Client: The target is the glycosyl transferase family 1 domain-containing protein from Segetibacter aerophilus.

Target sequence: MKIKYDVNEPYFFLANQFYKHKNHILVFEAVKLLREKGIFIKLVCSGKLEDYRNPDYIEQVKTYVIDNNLQNDIKMLGIIPREDQLCLMKNCLAVIQPSKFEGWSTVIEDAKTLQMPILASTFGVHKEQLEDKGLYFDEDSSQSLATLLEGYLNGSVKRPLPFDNYEQRVAKFARLFIDLYK

Starting minibinder: MTVEEYKEELVRLVIENGNLLKPLSEIYEQIKEKAETDPEFAELRERLIKLRRRANYFPEDGAREILRMLREQ

Computed backbone of the complex, before any changes:
Amino acid sequence: MKIKYDVNEPYFFLANQFYKHKNHILVFEAVKLLREKGIFIKLVCSGKLEDYRNPDYIEQVKTYVIDNNLQNDIKMLGIIPREDQLCLMKNCLAVIQPSKFEGWSTVIEDAKTLQMPILASTFGVHKEQLEDKGLYFDEDSSQSLATLLEGYLNGSVKRPLPFDNYEQRVAKFARLFIDLYK
Amino acid sequence: MTVEEYKEELVRLVIENGNLLKPLSEIYEQIKEKAETDPEFAELRERLIKLRRRANYFPEDGAREILRMLREQ
């Protein structure tokens, strides 16, 4: 991964397709806020660099990076093989899931399987998936995320691991079904 | 059909399909209008929504574990 994607430093990982509701710009704003305080972080993003419902959006995202001089802080890889995405996720500092809407986030489920810490927006499905093991920020506040990231880096925010493993999560799901008979 | 009969039909469909997605959708569609006026069906609808939301991640492994648990009862 270091040579293939030129990722040589500790980084946070954001693995959402670049749809507008996935809220990437809020995270980029948080990176900018931290840099203004002298706190430098790397953000690696994977996912399709287009949004067919908002065709101008990806250019707005790219322009934001250039206008704010974030080219050395934010790496947008585009679509990558799933095995590479999981490797980048396993080796990151934490996964960031900033989305304003999800059905059931596969990014969160993959991070649970890999036992990776997750910084997630307070969107209701995220709270259902993560409960007391999520590190939450306000989906509308880049300052909320910046504060959480700073606390994560300096150790003042605890990392609520471990998650249930895959088999335990499957068993919990099956139990919900069986309890339907009651 | 009663709520209990729909629950039995759901199990039968899961056994038949070896997967959760189609059975959950089919039972949801059959009961969703009844759930507008009947509290028992409203509860079933809510539980089907929660199950369906989760089933996208392990639709076959979930079905397999359910069948295992039913056999151990």

Consultant: All the structures and outcomes here are computed, with each effect drawn from a comparison of predicted interfaces rather than from a measurement.

Client: The first step is K50A. What does it do?

Consultant: Predicted affinity is essentially unchanged, so the starting design remains the parent. Lys50, in the binder's third helix, has no lasting contact with the target, and alanine there only grazes the target's Glu128. The lysine's charge seems to contribute little, even with an acidic residue nearby.

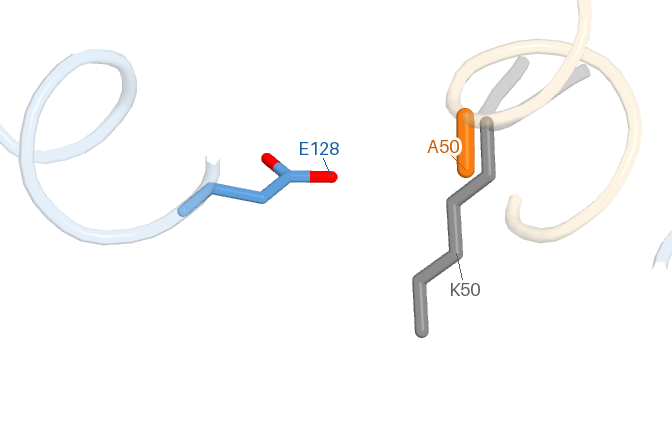
K50A near the target's Glu128, with the old side chain in gray, the new one in orange and target residues in blue. Only one of the repeated predictions is pictured each time, with dashes for its possible hydrogen bonds; some don't hold up in repeat predictions, and the text doesn't count them.

Client: What about R47K, E65A and Q73A together?

Consultant: They rank level with the parent and are not kept. In the binder's third helix, Arg47 hydrogen-bonds to the backbone of the target's Asp179 and rests against its Leu180; lysine keeps only the Leu180 contact. Glu65 lies against the target's Val170 and Ala174, which alanine hardly reaches. At the binder's tip, Ala73 loses the glutamine's faint contact with the target's Ile178. Either these contacts matter little or the edits offset one another.

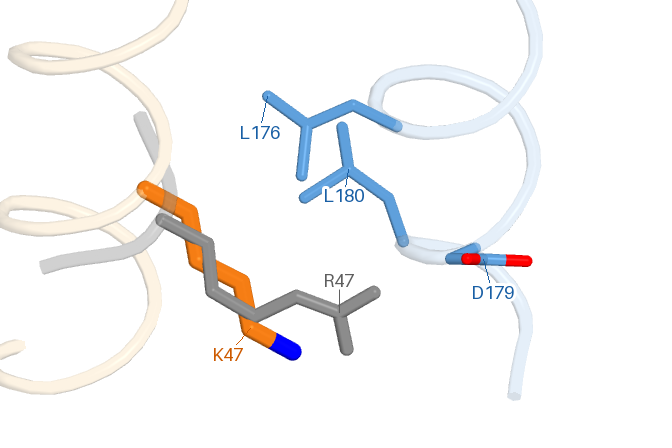
R47K beside the target's Leu176, Asp179 and Leu180.

Client: And R47M alone?

Consultant: It is predicted to be tolerated, with no gain, and the parent stays. Like lysine, methionine gives up the hydrogen bond to the target's Asp179 but still leans on Leu180. This suggests that neither the bond nor the positive charge is essential here.

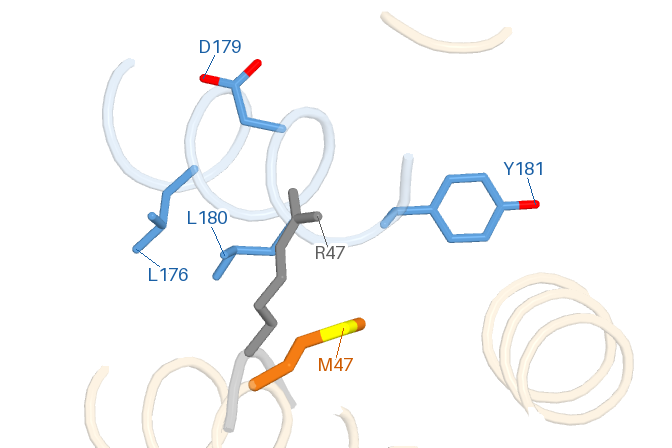
R47M with the target's Leu176, Asp179, Leu180 and Tyr181.

Client: How does V11A fare?

Consultant: Predicted affinity increases, and this becomes the parent. Val11, in the binder's first helix, touches the target's Phe177 and Tyr181. Alanine lets go of Phe177 but stays against Tyr181, which now hydrogen-bonds to the binder's backbone at both Ala11 and Lys7. The smaller side chain probably lets the tyrosine settle closer to the helix.

Elsewhere, the binder's Ile66 gains the target's Phe173. The improvement comes even though the binder's Leu20 leaves Phe177, and its Tyr57 loses both a hydrogen bond to the target's Asp110 and contact with Tyr166.

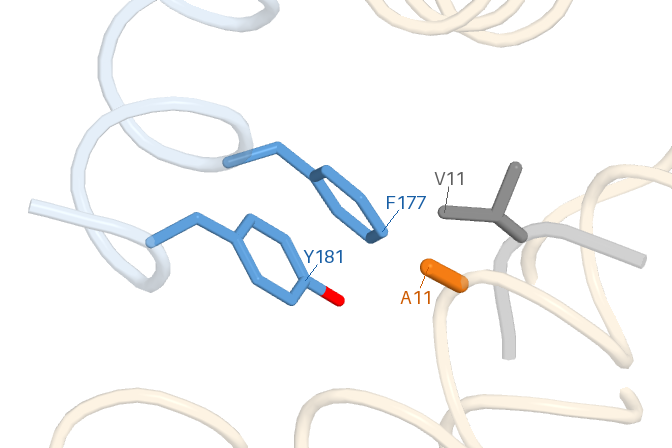
V11A next to the target's Phe177 and Tyr181.

Client: What happens with L51F?

Consultant: The design ranks worse, so leucine stays. Leu51, in the binder's third helix, sits among the target's Phe173, Leu176, Phe177 and Leu180. Phenylalanine is also hydrophobic, yet it loses Phe173. The binder's Ile66 loses Phe173 too, and its Arg47 no longer bonds to Asp179, although its Glu65 regains Val170. A rigid, bulkier ring seems to fit this patch poorly and to displace its neighbours.

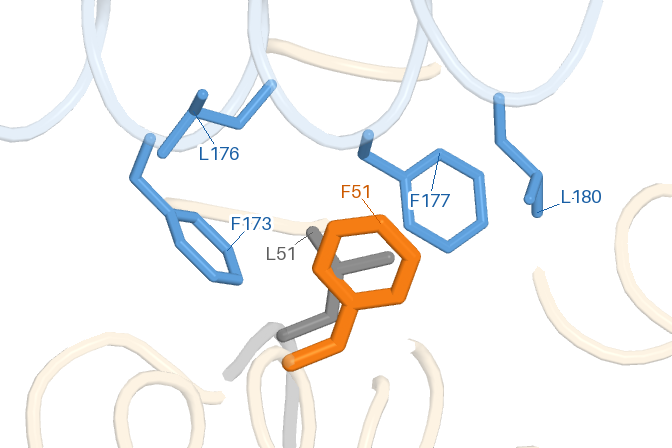
L51F among the target's Phe173, Leu176, Phe177 and Leu180.

Client: What does E65L do?

Consultant: This edit is predicted to be advantageous and is carried forward. In the parent, the binder's Glu65 touches only the target's Ala174, whereas leucine covers Val170, Ala171 and Ala174. The binder's Leu70 also reaches the target's Tyr181. The small nonpolar side chains facing position 65 offer a carboxylate no partner, so a hydrophobic residue plausibly suits them better. It may need some length, since the earlier alanine hardly reached them.

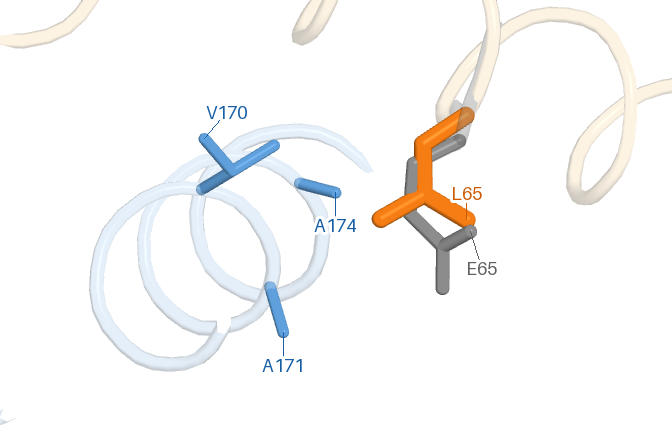
E65L facing the target's Val170, Ala171 and Ala174.

Client: Next is K50A combined with P59A.

Consultant: The pair ranks better, and both edits enter the parent. Binder position 50 only skims the target's Glu128 before and after, and position 59 makes no regular contact with the target. The differences lie elsewhere: the binder's Ala55 meets the target's Phe173 and its Tyr57 recovers Tyr166, while its Leu70 slips off Tyr181.

Proline lacks the backbone NH used in helical hydrogen bonds, so replacing it may let the third helix lie more comfortably. K50A alone made no difference, which points toward P59A, but that was in an earlier parent, and P59A is not tested alone.

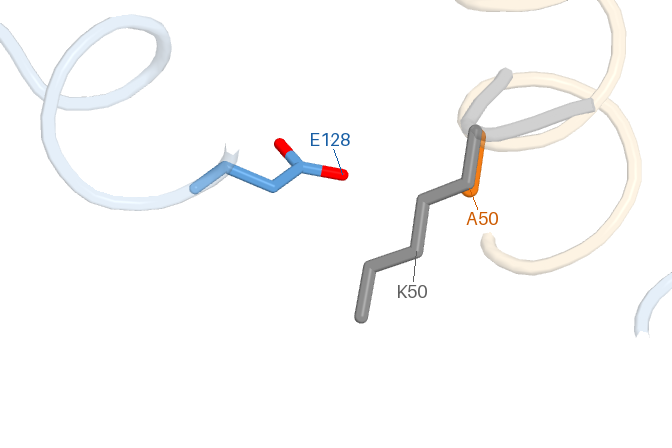
K50A close to the target's Glu128.

Client: How about F58I with I66M?

Consultant: Predicted affinity decreases sharply, and neither edit is kept. Both positions are in the binder's third helix. Phe58 lies against the target's Tyr166, Arg169, Val170 and Phe173, and Ile66 against Phe173, Ala174 and Phe177. After the edits, the binder cannot be placed reliably on the target, so there are no new contacts to interpret. Losing a broad aromatic ring could be responsible, as could trading a compact branched side chain for a flexible one; this step cannot separate them.

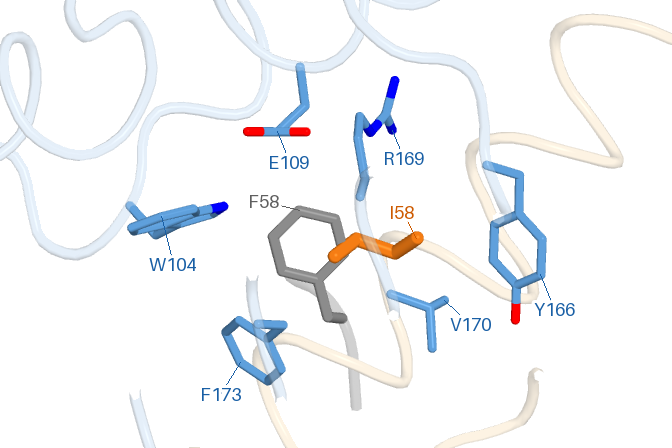
F58I with the target's Trp104, Glu109, Tyr166, Arg169, Val170 and Phe173.

Client: And L21T?

Consultant: The ranking holds steady, and the parent is retained. Position 21, in the binder's second helix, does not engage the target as either leucine or threonine, which probably explains why a smaller, more polar side chain makes no difference.

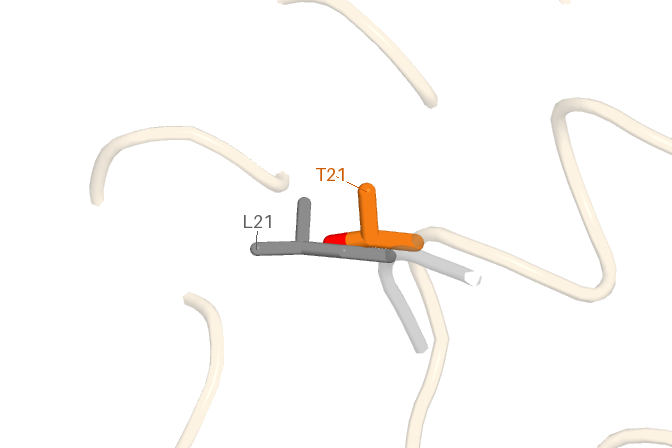
L21T on the binder, with no target residue near enough to be drawn.

Client: What comes of I49E, L65M and Q73L together?

Consultant: Predicted affinity increases, and all three pass into the parent. Binder position 49 stays clear of the target with either residue. Met65 keeps the target's Ala171 and Ala174 but gives up Val170. At the binder's tip, where Gln73 only brushed the target's Ile178, Leu73 rests on Tyr181, and the binder's Leu70 returns to that ring as well.

Extra hydrophobic cover for Tyr181 is a plausible explanation, and glutamate may suit position 49 if it faces solvent. No single edit can take the credit, though.

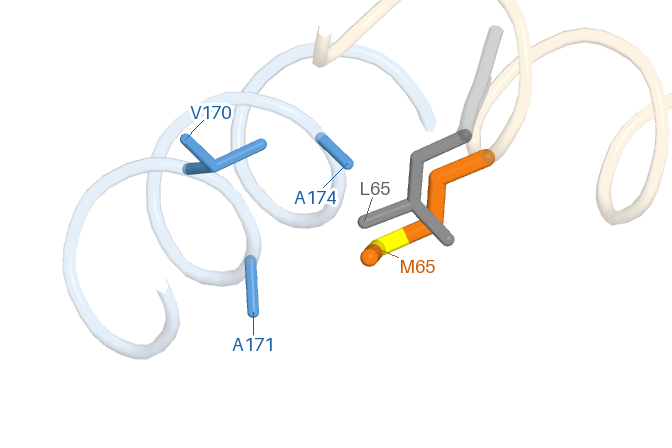
L65M opposite the target's Val170, Ala171 and Ala174.

Client: What is the effect of L24N?

Consultant: It is predicted to be severely damaging and is dropped. Leu24, in the binder's second helix, only just reaches the target's Phe177, and asparagine does not engage the target. That small loss hardly explains the result, but other contacts shift too. The binder's Leu10 leaves Phe177, its Asp61 no longer rests against Tyr166, and its Ile66 leaves Phe173. New contacts from the binder's Met65 to Val170, and from its Met69 to Ala171 and Arg175, do not compensate. Leu24 may belong to the hydrophobic core that holds the binder's helices in position.

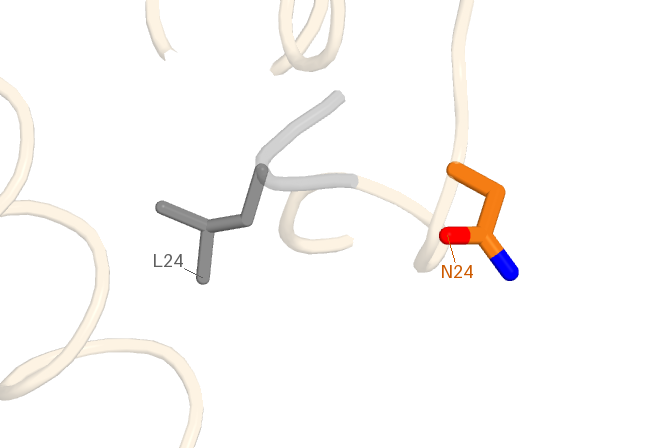
L24N, with the old binder superimposed on the new pose and no target residue close enough to show.

Client: What about K7R?

Consultant: Predicted affinity stays about where it was, so lysine remains. In the binder's first helix, either residue hydrogen-bonds to the backbone of the target's Leu180, touches Tyr181 and bonds to that tyrosine through its own backbone. Arginine loses the nonpolar contact with Leu180, while the binder's Leu20 regains Phe177. Both long, basic side chains appear able to do the job.

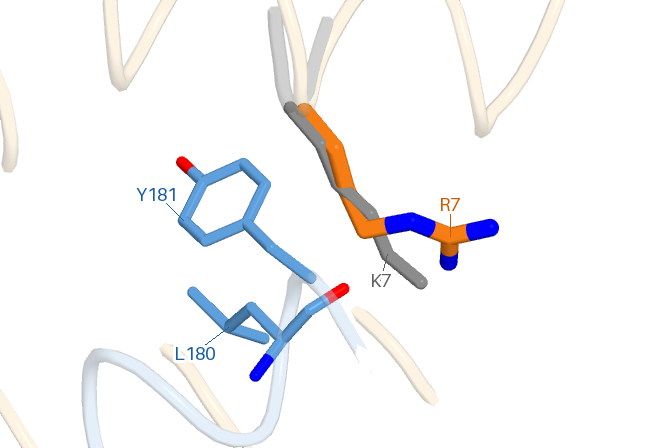
K7R alongside the target's Leu180 and Tyr181.

Client: How do R54N, A59E and G62A do as a set?

Consultant: They rank far worse, and the parent is unchanged. All sit in the binder's third helix. Arg54 forms a salt bridge with the target's Glu128 and lies along Trp104, Phe173 and Leu176. Short, neutral asparagine keeps Trp104 and Phe173 but loses Glu128 and Leu176. Glu59, like the alanine before it, stays off the target. Ala62 presses against Phe173, where glycine only skirted that ring and Val170.

Losing arginine's charge and reach is a likely cause, but the added methyl group at position 62 could also crowd the interface, and an effect of Glu59 cannot be excluded.

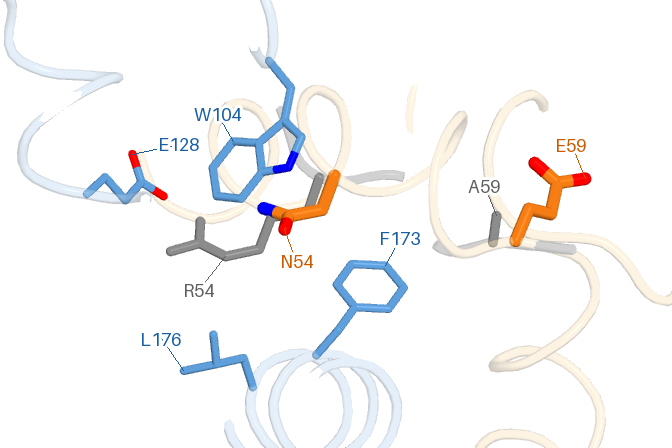
R54N and A59E, shown with the target's Trp104, Glu128, Phe173 and Leu176.

Client: And L24R?

Consultant: Predicted affinity decreases steeply, so leucine is kept. Arginine loses the faint contact with the target's Phe177. As with asparagine, the binder's Leu10 comes off Phe177 and its Ile66 off Phe173, and here the backbone of its Lys7 also loses the bond to Tyr181. The binder's Met65 and Met69 pick up Val170 and Ala171, respectively. A short neutral residue and a long charged one cause similar shifts, which supports the idea that position 24 needs a hydrophobic side chain to brace the binder.

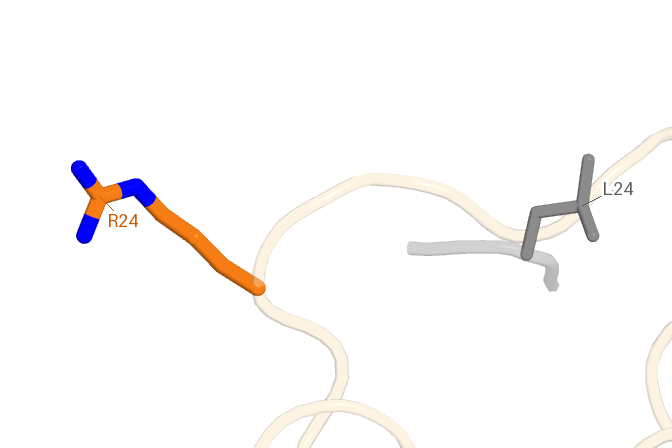
L24R, with the old binder overlaid on the new pose and no target residue within drawing range.

Client: What does F58R do?

Consultant: It is predicted to be highly damaging and is not adopted. The binder's Phe58 spans the target's Glu109, Tyr166, Arg169, Val170 and Phe173. With arginine, the prediction finds no dependable binding position. Although Glu109 might seem an inviting partner, the site is largely hydrophobic and already holds the positive Arg169. This edit isolates position 58 and, in line with the earlier step containing isoleucine, suggests that the aromatic ring is important.

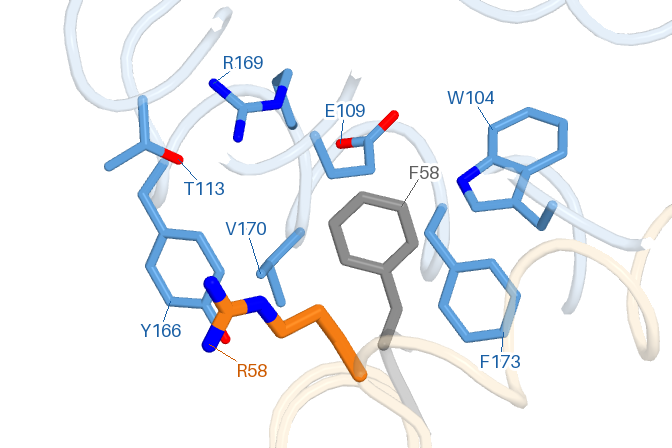
F58R with the target's Trp104, Glu109, Thr113, Tyr166, Arg169, Val170 and Phe173.

Client: Which design comes out best overall?

Consultant: The one carrying V11A, I49E, K50A, P59A, E65M and Q73L. It ranks far better than the start, and its interface is predicted with confidence.

Final sequence: MTVEEYKEELARLVIENGNLLKPLSEIYEQIKEKAETDPEFAELRERLEALRRRANYFAEDGARMILRMLREL

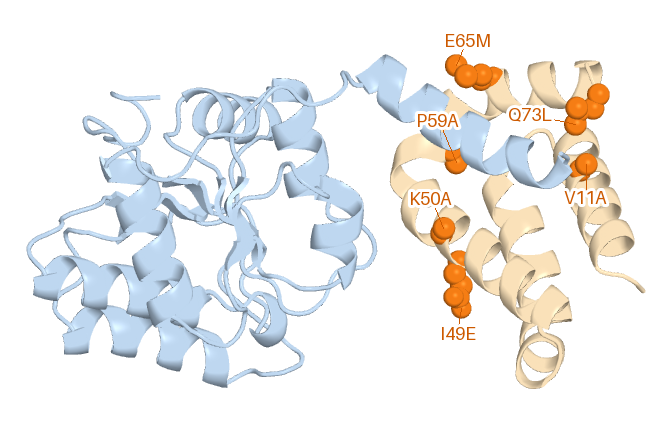
The final complex, with the target in pale blue, the binder in pale orange and side chains that differ from the start as orange spheres.

Client: So what does this target want from a binder?

Consultant: The predictions favor close hydrophobic cover of the target helix from Tyr166 to Tyr181, especially around Phe173 and Phe177. On the binder, that means an aromatic ring at 58 and leucine rather than phenylalanine at 51, supported by Leu10, Val14, Ile66 and Leu70. They favor a small residue at 11, leaving room for the target's Tyr181, and leucine or methionine at 65. Leucine at 73 and alanine in place of proline at 59 also look useful, though each improves the ranking only alongside other edits.

At the polar edge, the best design keeps the binder's Arg53 and Arg54 paired with the target's Glu128, and its Asp61 bonded to Tyr166. Binder position 7 accepts lysine or arginine, and positions 21, 47 and 50 tolerate the replacements tried.

The predictions argue against replacing the binder's Phe58, adding bulk at 51 or putting a polar residue at 24, even though that position scarcely meets the target. Shortening Arg54, enlarging Gly62 and changing Ile66 also call for caution, although the evidence there comes only from combined edits.